# Reading a nanobody interface on a cupin domain protein

The target is a cupin domain-containing protein from the Bacteroidota/Chlorobiota group, and the sequence shown may be just one domain of it. The binder is a nanobody (VHH).

Target sequence: MKNNSKIIRAHNYTWEGVGRKQYKTDGTAFRDIERFSLLGEGEGELELNCQTRYFEVQPGGYSSLEYHRHPHTVVIIRGSGSMVLGDEVHELNMHDVVYVSPETLHQFHADRGEPLGFLCVVDRYRDKPTVPDPDQAESMLRGTPAEKKARL

Starting nanobody: QVQLVETGGGLVQPGGSLRLSCTASGFKLRFFAMHWVRQAPGKGLEWLSGIGFHSETIFYADSVKGRFTISRDNAKNTLYLQMNSLQPDDTAVYFCAKSMQLGSIRGIKYWGQGTQVTVSS

The predicted pose of the binder on its target:
Amino acid sequence: MKNNSKIIRAHNYTWEGVGRKQYKTDGTAFRDIERFSLLGEGEGELELNCQTRYFEVQPGGYSSLEYHRHPHTVVIIRGSGSMVLGDEVHELNMHDVVYVSPETLHQFHADRGEPLGFLCVVDRYRDKPTVPDPDQAESMLRGTPAEKKARL
Amino acid sequence: QVQLVETGGGLVQPGGSLRLSCTASGFKLRFFAMHWVRQAPGKGLEWLSGIGFHSETIFYADSVKGRFTISRDNAKNTLYLQMNSLQPDDTAVYFCAKSMQLGSIRGIKYWGQGTQVTVSS
Repeated sequence: MKNNSKIIRAHNYTWEGVGRKQYKTDGTAFRDIERFSLLGEGEGELELNCQTRYFEVQPGGYSSLEYHRHPHTVVIIRGSGSMVLGDEVHELNMHDVVYVSPETLHQFHADRGEPLGFLCVVDRYRDKPTVPDPDQAESMLRGTPAEKKARL
Repeated sequence: QVQLVETGGGLVQPGGSLRLSCTASGFKLRFFAMHWVRQAPGKGLEWLSGIGFHSETIFYADSVKGRFTISRDNAKNTLYLQMNSLQPDDTAVYFCAKSMQLGSIRGIKYWGQGTQVTVSS
């Protein structure tokens, strides 16, 4: 069975042979976010136990407000923004590295006038994210720094 | 009002067992990650265990792994800590706490008076 090393060539935040998955903005838990699945879904990637994805959030956009058992490793490689992490809000800048620990509420925002692009490494086999319902979100966030930033 | 009430402490001999309970009011336990911590005489707080929003996600401090078991009953709004093989250095006041994270105790705002566990011959 072949296990082929490869290079996926980048050109200005796109990758040769990698499809862009663009998410709808209306009526969804996320807004103006795109995904490139770089590694971890392809054939010939035997023994790779993680997925590497690139996400890009356009200005004014955001990811889902969610929590899950699997962690994230995130490296900011384009622009700036902010994130909800637990009940806090943190600014994100180029080359910041974020560890989202298991069962930590999080959401990324492109709220500083430019795209926010980041590499995200996760377990290859992982649980489905949970988006808190409005009652849970209110209970978690009322009176906290993240209350006004978080978007359901 | 948010309140956590710990019960089940007491005096036990070395090697003994206790089951602690933590009953929540003013919020739904299932909405949060939950933790047990303790404070031994003259010491700071020591994190012991956490259970996630998804109850199967559980972490333990090395000092209690294999001896303590965290669980919860969301219908009763109650968190539990089963403590086995207790030793004198487990003597402490034990507290439960709610949190937005596992593995650390950042920003804990609510716990009760705690429950005293004393392990002595």

The site is mostly loops: target Y67 to R69, G86 and D87, S101 to L105, and T130. A strand contributes E88, while D135, Q136, S139 and M140 form a helical patch. Residues are numbered sequentially along each chain, without an antibody numbering scheme.

All structures and outcomes here are computed predictions rather than measurements, and real binding may differ. Each round makes substitutions in the reference, the best design so far, and is compared with it. The starting nanobody is the first reference.

## 1. F31M + F53W

Making F31M in CDR1 together with F53W in CDR2 is expected to hurt greatly. In the reference, binder F31 lies against target D135, Q136 and S139, with a backbone hydrogen bond to Q136. Binder F53 touches target Y67, E103 and M140, with a backbone hydrogen bond to E103.

The variant cannot be placed reliably on the target. Losing one ring or enlarging the other could be responsible, and this round cannot separate them.

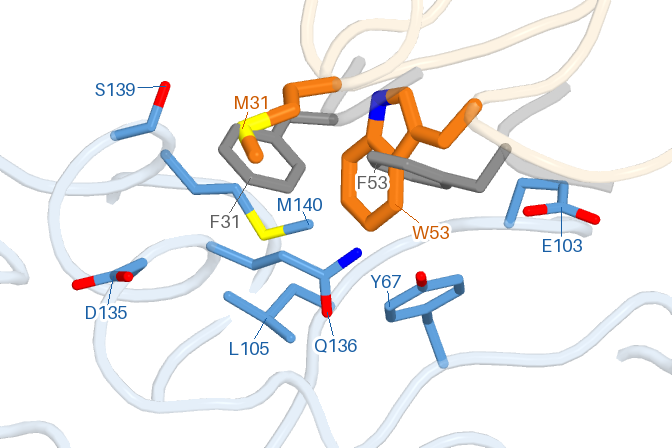
F31M + F53W near target Y67, E103, Q136 and M140, with old side chains in gray, new ones in orange and target residues in blue. Here and below, any dashes link polar atoms that lie close in one sampled model; a bond that most other predictions lack is treated as absent in the text.

## 2. F27H

The CDR1 substitution F27H is expected to help, and it enters the reference. Phenylalanine and histidine both only graze target S139, so the direct contact does not explain the gain.

Hydrogen bonds appear in CDR3 instead. The backbones of binder M100 and L102 pair with those of target L105 and E103, respectively, and L102 also gains a backbone bond to target S101. The smaller, more polar ring may indirectly alter how the loops settle.

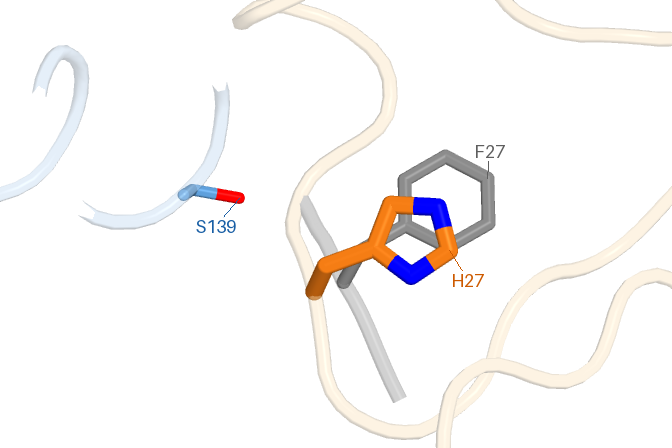
F27H beside target S139.

## 3. F53M

In CDR2, F53M is expected to help and is carried forward with H27. Methionine retains the ring's contacts with target Y67, E103 and M140, including the backbone hydrogen bond to E103, although binder L102 loses its backbone pairing with that glutamate. A slim, flexible hydrophobic chain may fit this space more easily than a rigid ring, but the contacts alone show no advantage.

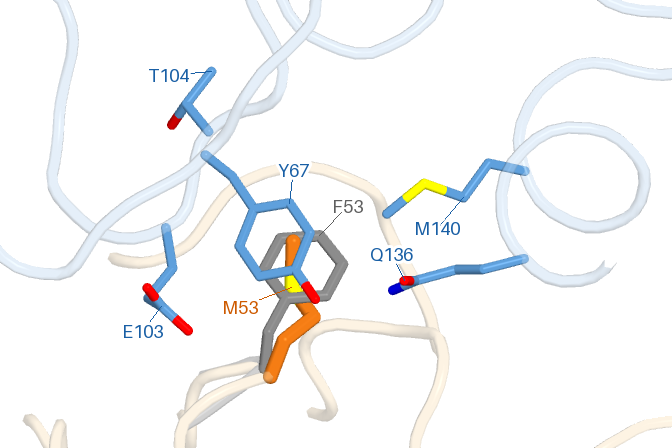
F53M among target Y67, E103, T104, Q136 and M140.

## 4. T57D

T57D, in CDR2, is expected to hurt badly, so the reference stands. Binder T57 rests against target E103, whereas the aspartate variant has no dependable bound arrangement. A likely cause is repulsion from placing a carboxylate beside a negatively charged glutamate.

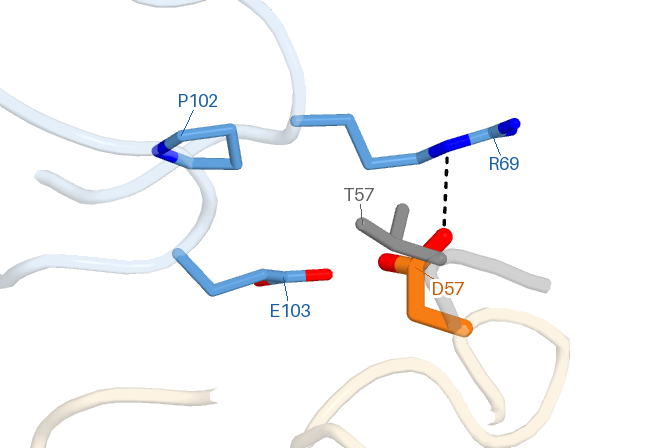
T57D with target R69, P102 and E103.

## 5. L102R

Introducing L102R into CDR3 is expected to hurt severely, and leucine stays. Binder L102 lies against target E103 and makes a backbone hydrogen bond to target S101. With arginine, the prediction settles on no convincing complex.

A positive charge near a glutamate looks attractive, but a salt bridge needs suitable geometry. The long, strongly hydrated side chain may be unable to sit where leucine does.

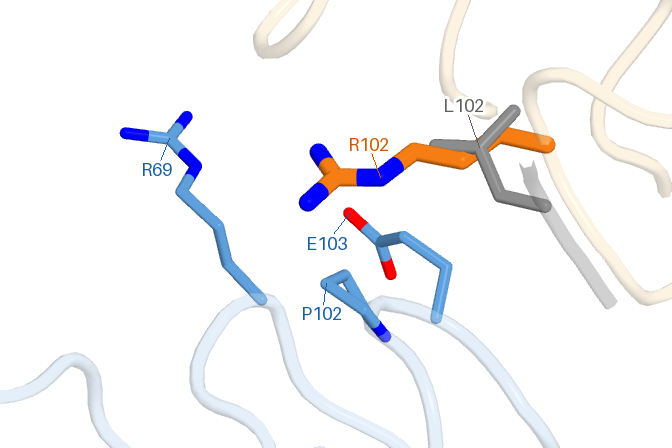
L102R with target R69, P102 and E103.

## 6. F31H

F31H, in CDR1, is expected to hurt and is not kept. Histidine still touches target Q136 and S139 and adds a hydrogen bond to S139, but it loses phenylalanine's contact with D135 and backbone bond to Q136. The backbone bonds from binder M100 to target L105 and from binder L102 to target S101 also disappear. The new polar contact apparently cannot replace the broader coverage of the phenyl ring.

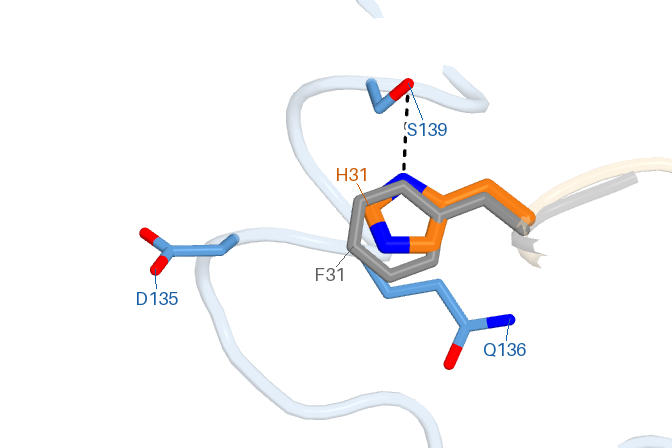
F31H at target D135, Q136 and S139.

## 7. F31I

At the same position, F31I is expected to hurt, leaving the reference unchanged. Isoleucine contacts target Q136 and M140, giving up D135, S139 and the backbone bond to Q136. Binder F32 also separates from target S139, and binder M53 from target M140. This suggests that hydrophobicity is insufficient and that a flat ring suits this helical surface better than a branched chain.

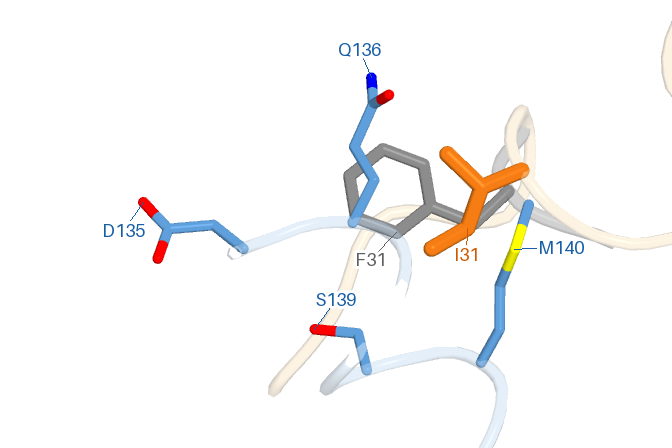
F31I at target D135, Q136, S139 and M140.

## 8. E56I

The CDR2 substitution E56I is expected to hurt a great deal and is dropped. Binder E56 lies alongside target R69 and forms a salt bridge with it. Isoleucine cannot supply that charge pairing, which may be why the variant's position on the target becomes uncertain.

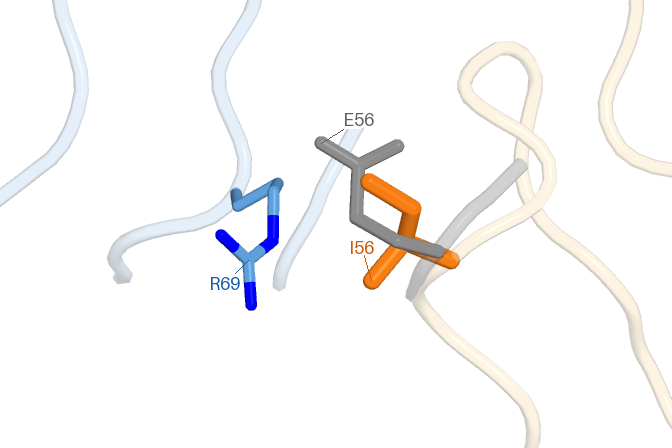
E56I beside target R69.

## 9. F31M + Y110F

Combining F31M in CDR1 with Y110F in CDR3 is expected to hurt greatly, and neither is retained. Of phenylalanine's interactions, methionine keeps only the packing against target Q136. As with F31I, binder F32 loses target S139 and binder M53 loses target M140.

Binder Y110 only brushes target T144, and F110 has no persistent contact. The resemblance to round 7 points toward position 31, but removal of the tyrosine hydroxyl may also contribute.

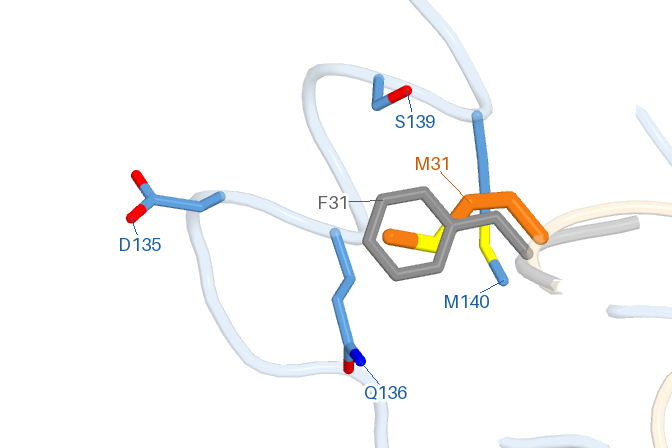
F31M at target D135, Q136, S139 and M140.

## 10. T57Q

T57Q, in CDR2, is expected to hurt, so threonine remains. The longer glutamine reaches target R69 and P102 as well as threonine's partner, E103. Meanwhile, binder L102 loses its backbone hydrogen bond to target S101. Touching more of the target need not improve a design, and here the extra length may disturb the neighboring loop.

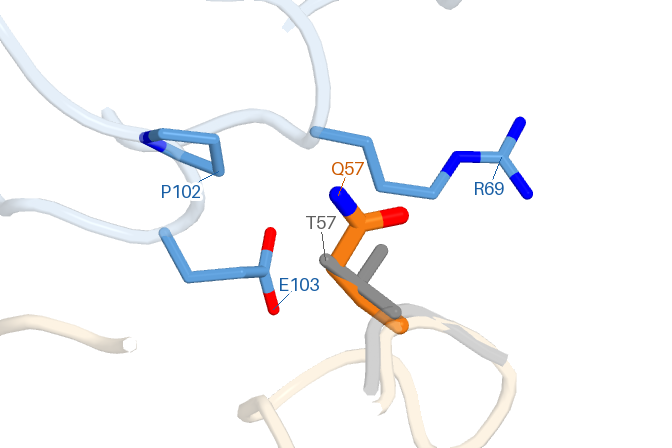
T57Q with target R69, P102 and E103.

## 11. L102Y

In CDR3, L102Y is expected to hurt badly and is set aside. Tyrosine rests on target P102, abandoning leucine's contact with target E103 and its backbone bond to target S101. Binder M100 loses its backbone pairing with target L105, and binder Q101 leaves target T104. The bulky ring appears to displace this stretch of CDR3.

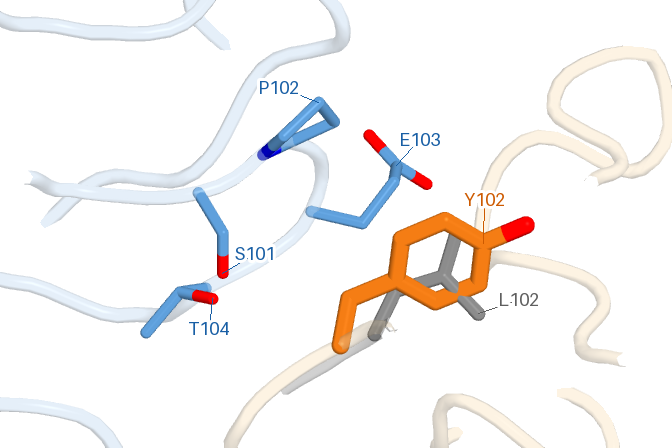
L102Y along target S101, P102, E103 and T104.

## 12. L102V

Shortening the same side chain with L102V is expected to hurt, and the reference holds. Valine keeps the contact with target E103 but lacks the backbone bond to target S101. Binder M53 loses target M140, binder F59 loses target P102, and binder M100 no longer pairs with the backbone of target L105. Valine branches closer to the backbone and has less reach, either of which could shift how the nanobody sits.

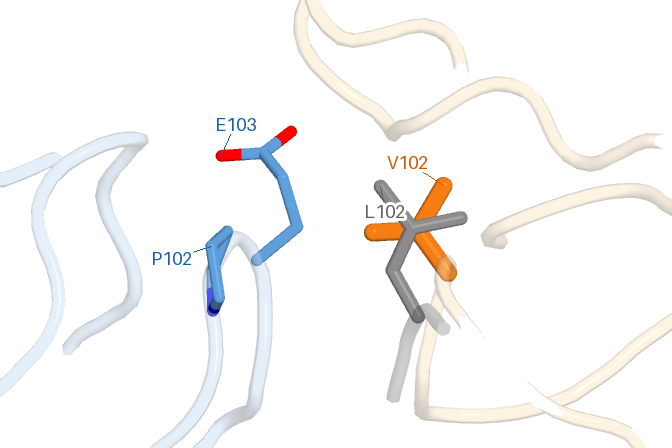
L102V beside target P102 and E103.

## 13. G52R + M53F

Together, the CDR2 substitutions G52R + M53F are expected to hurt severely, and both are discarded. In the reference, binder G52 scarcely meets target E103, while binder M53 contacts target Y67, E103 and M140 and makes a backbone bond to E103. The variant yields no trustworthy complex.

Round 3 shows a more moderate disadvantage for phenylalanine alone. Arginine therefore probably adds to the damage, perhaps by crowding a position that previously had no side chain.

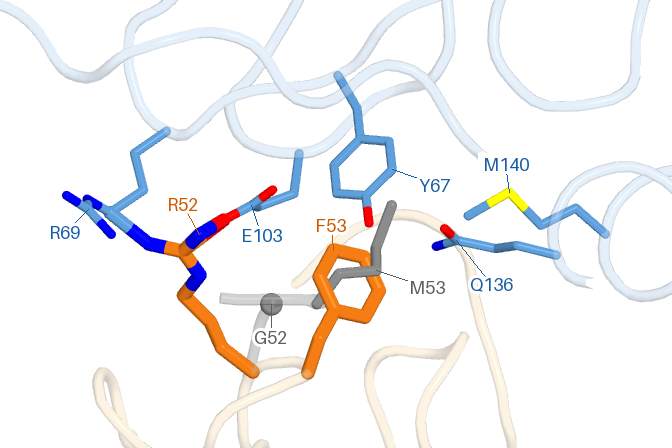
G52R + M53F among target Y67, R69, E103, Q136 and M140.

## 14. L102P

L102P, in CDR3, is expected to hurt and is not adopted. Like leucine, proline touches target E103, but the backbone bond to target S101 is gone, as is the pairing of binder M100 with target L105. Proline lacks an amide hydrogen and restricts backbone shape, which plausibly accounts for these losses.

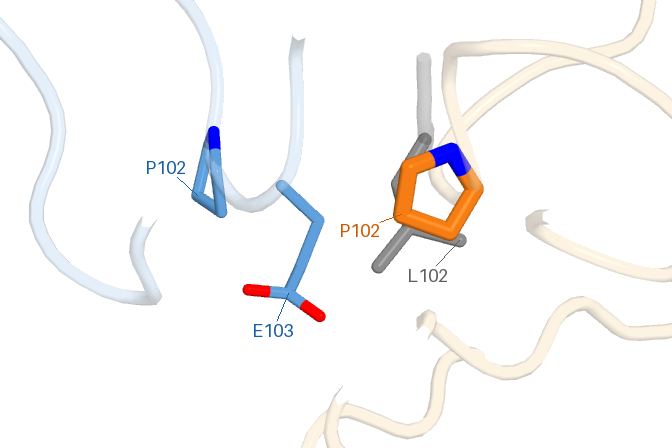
Binder L102P beside target P102 and E103.

## 15. E56R

Reversing a CDR2 charge with E56R is expected to hurt greatly, so glutamate stays. The salt bridge to target R69 gives way to like charges in close proximity. Binder M53 loses target M140, binder Q101 loses target T104, and binder M100 loses its backbone bond to target L105. Read alongside E56I, this suggests that the negative charge helps position the whole interface.

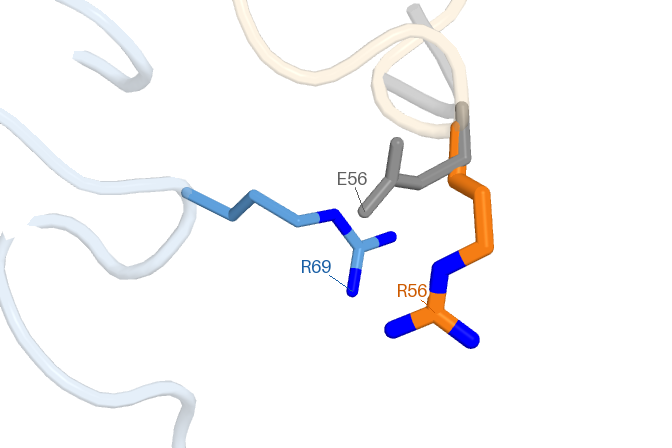
E56R beside target R69.

## 16. F31L + H54I

F31L in CDR1 plus H54I in CDR2 is expected to hurt badly, and the reference is unchanged. Leucine retains only packing against target Q136. Binder H54 touches target Y67, R69 and E103, and its side chain hydrogen bonds to E103 and T130. Isoleucine trades Y67 for target H68 and keeps the backbone bond to E103, but cannot make the side-chain bonds.

Binder T57 gains a hydrogen bond to target E103, while binder F32, M53 and E56 lose packing against target S139, M140 and R69, respectively. Both substitutions remove interactions, so neither can be blamed alone.

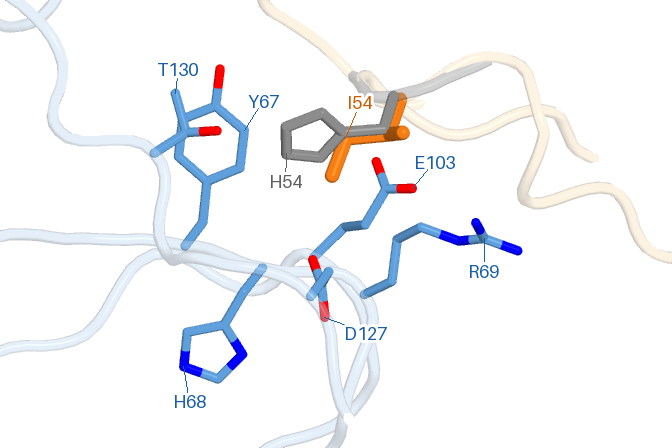
H54I among target Y67, H68, R69, E103 and T130.

## 17. M100N + S104N

In CDR3, M100N + S104N is expected to help, and the variant becomes the reference. Binder M100 lies against target G86, D87, L105 and M140. Asparagine packs against only G86 and M140, but it hydrogen bonds to their backbones and preserves the backbone pairing with L105. Binder L102 regains its backbone pairing with target E103, while binder M53 loses target M140.

Neither serine nor asparagine at binder position 104 contacts the target consistently. An amide at position 100 satisfying exposed backbone groups is the likelier explanation, although no variant isolates it.

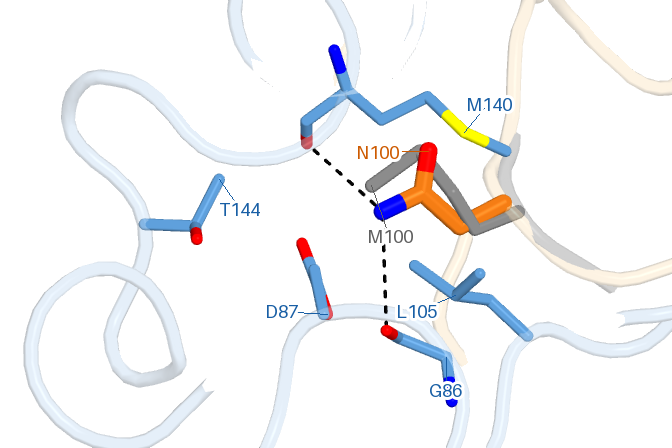
M100N among target G86, D87, L105, M140 and T144.

## The resulting design

The best design of the series carries F27H + F53M + M100N + S104N. It is predicted to be far better than the starting nanobody, and its interface is modelled with confidence.

Final nanobody: QVQLVETGGGLVQPGGSLRLSCTASGHKLRFFAMHWVRQAPGKGLEWLSGIGMHSETIFYADSVKGRFTISRDNAKNTLYLQMNSLQPDDTAVYFCAKSNQLGNIRGIKYWGQGTQVTVSS

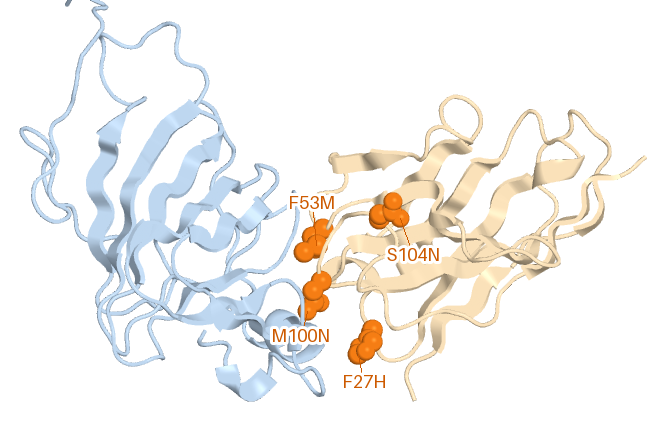
The whole final complex, with the target in pale blue, the binder in pale orange and side chains that differ from the start as orange spheres.

## What this target wants from a binder

In CDR1, the predictions favor phenylalanine at position 31, covering the target's helical patch alongside binder F32. Histidine and isoleucine both fare worse at 31. At the peripheral position 27, histidine is preferred to phenylalanine.

In CDR2, they favor a flexible methionine at 53, a negative charge at 56 facing target R69, and a small, neutral threonine at 57 beside target E103. Glycine at 52 and a hydrogen-bonding histidine at 54 also look worth keeping, though that evidence comes from paired substitutions.

In CDR3, they favor leucine at 102 and a backbone that hydrogen bonds along target S101 to L105. Asparagine at 100, tested only with N104, adds bonds to the target backbone, and binder K109 forms salt bridges with target D87 and E88 in the final model.

The predictions argue against removing or reversing the charge at binder position 56, placing an acid or a longer chain at 57, and making 102 bulky, charged, shorter or rigid. A new local contact is seldom favored when the surrounding packing or backbone hydrogen bonds are lost in exchange.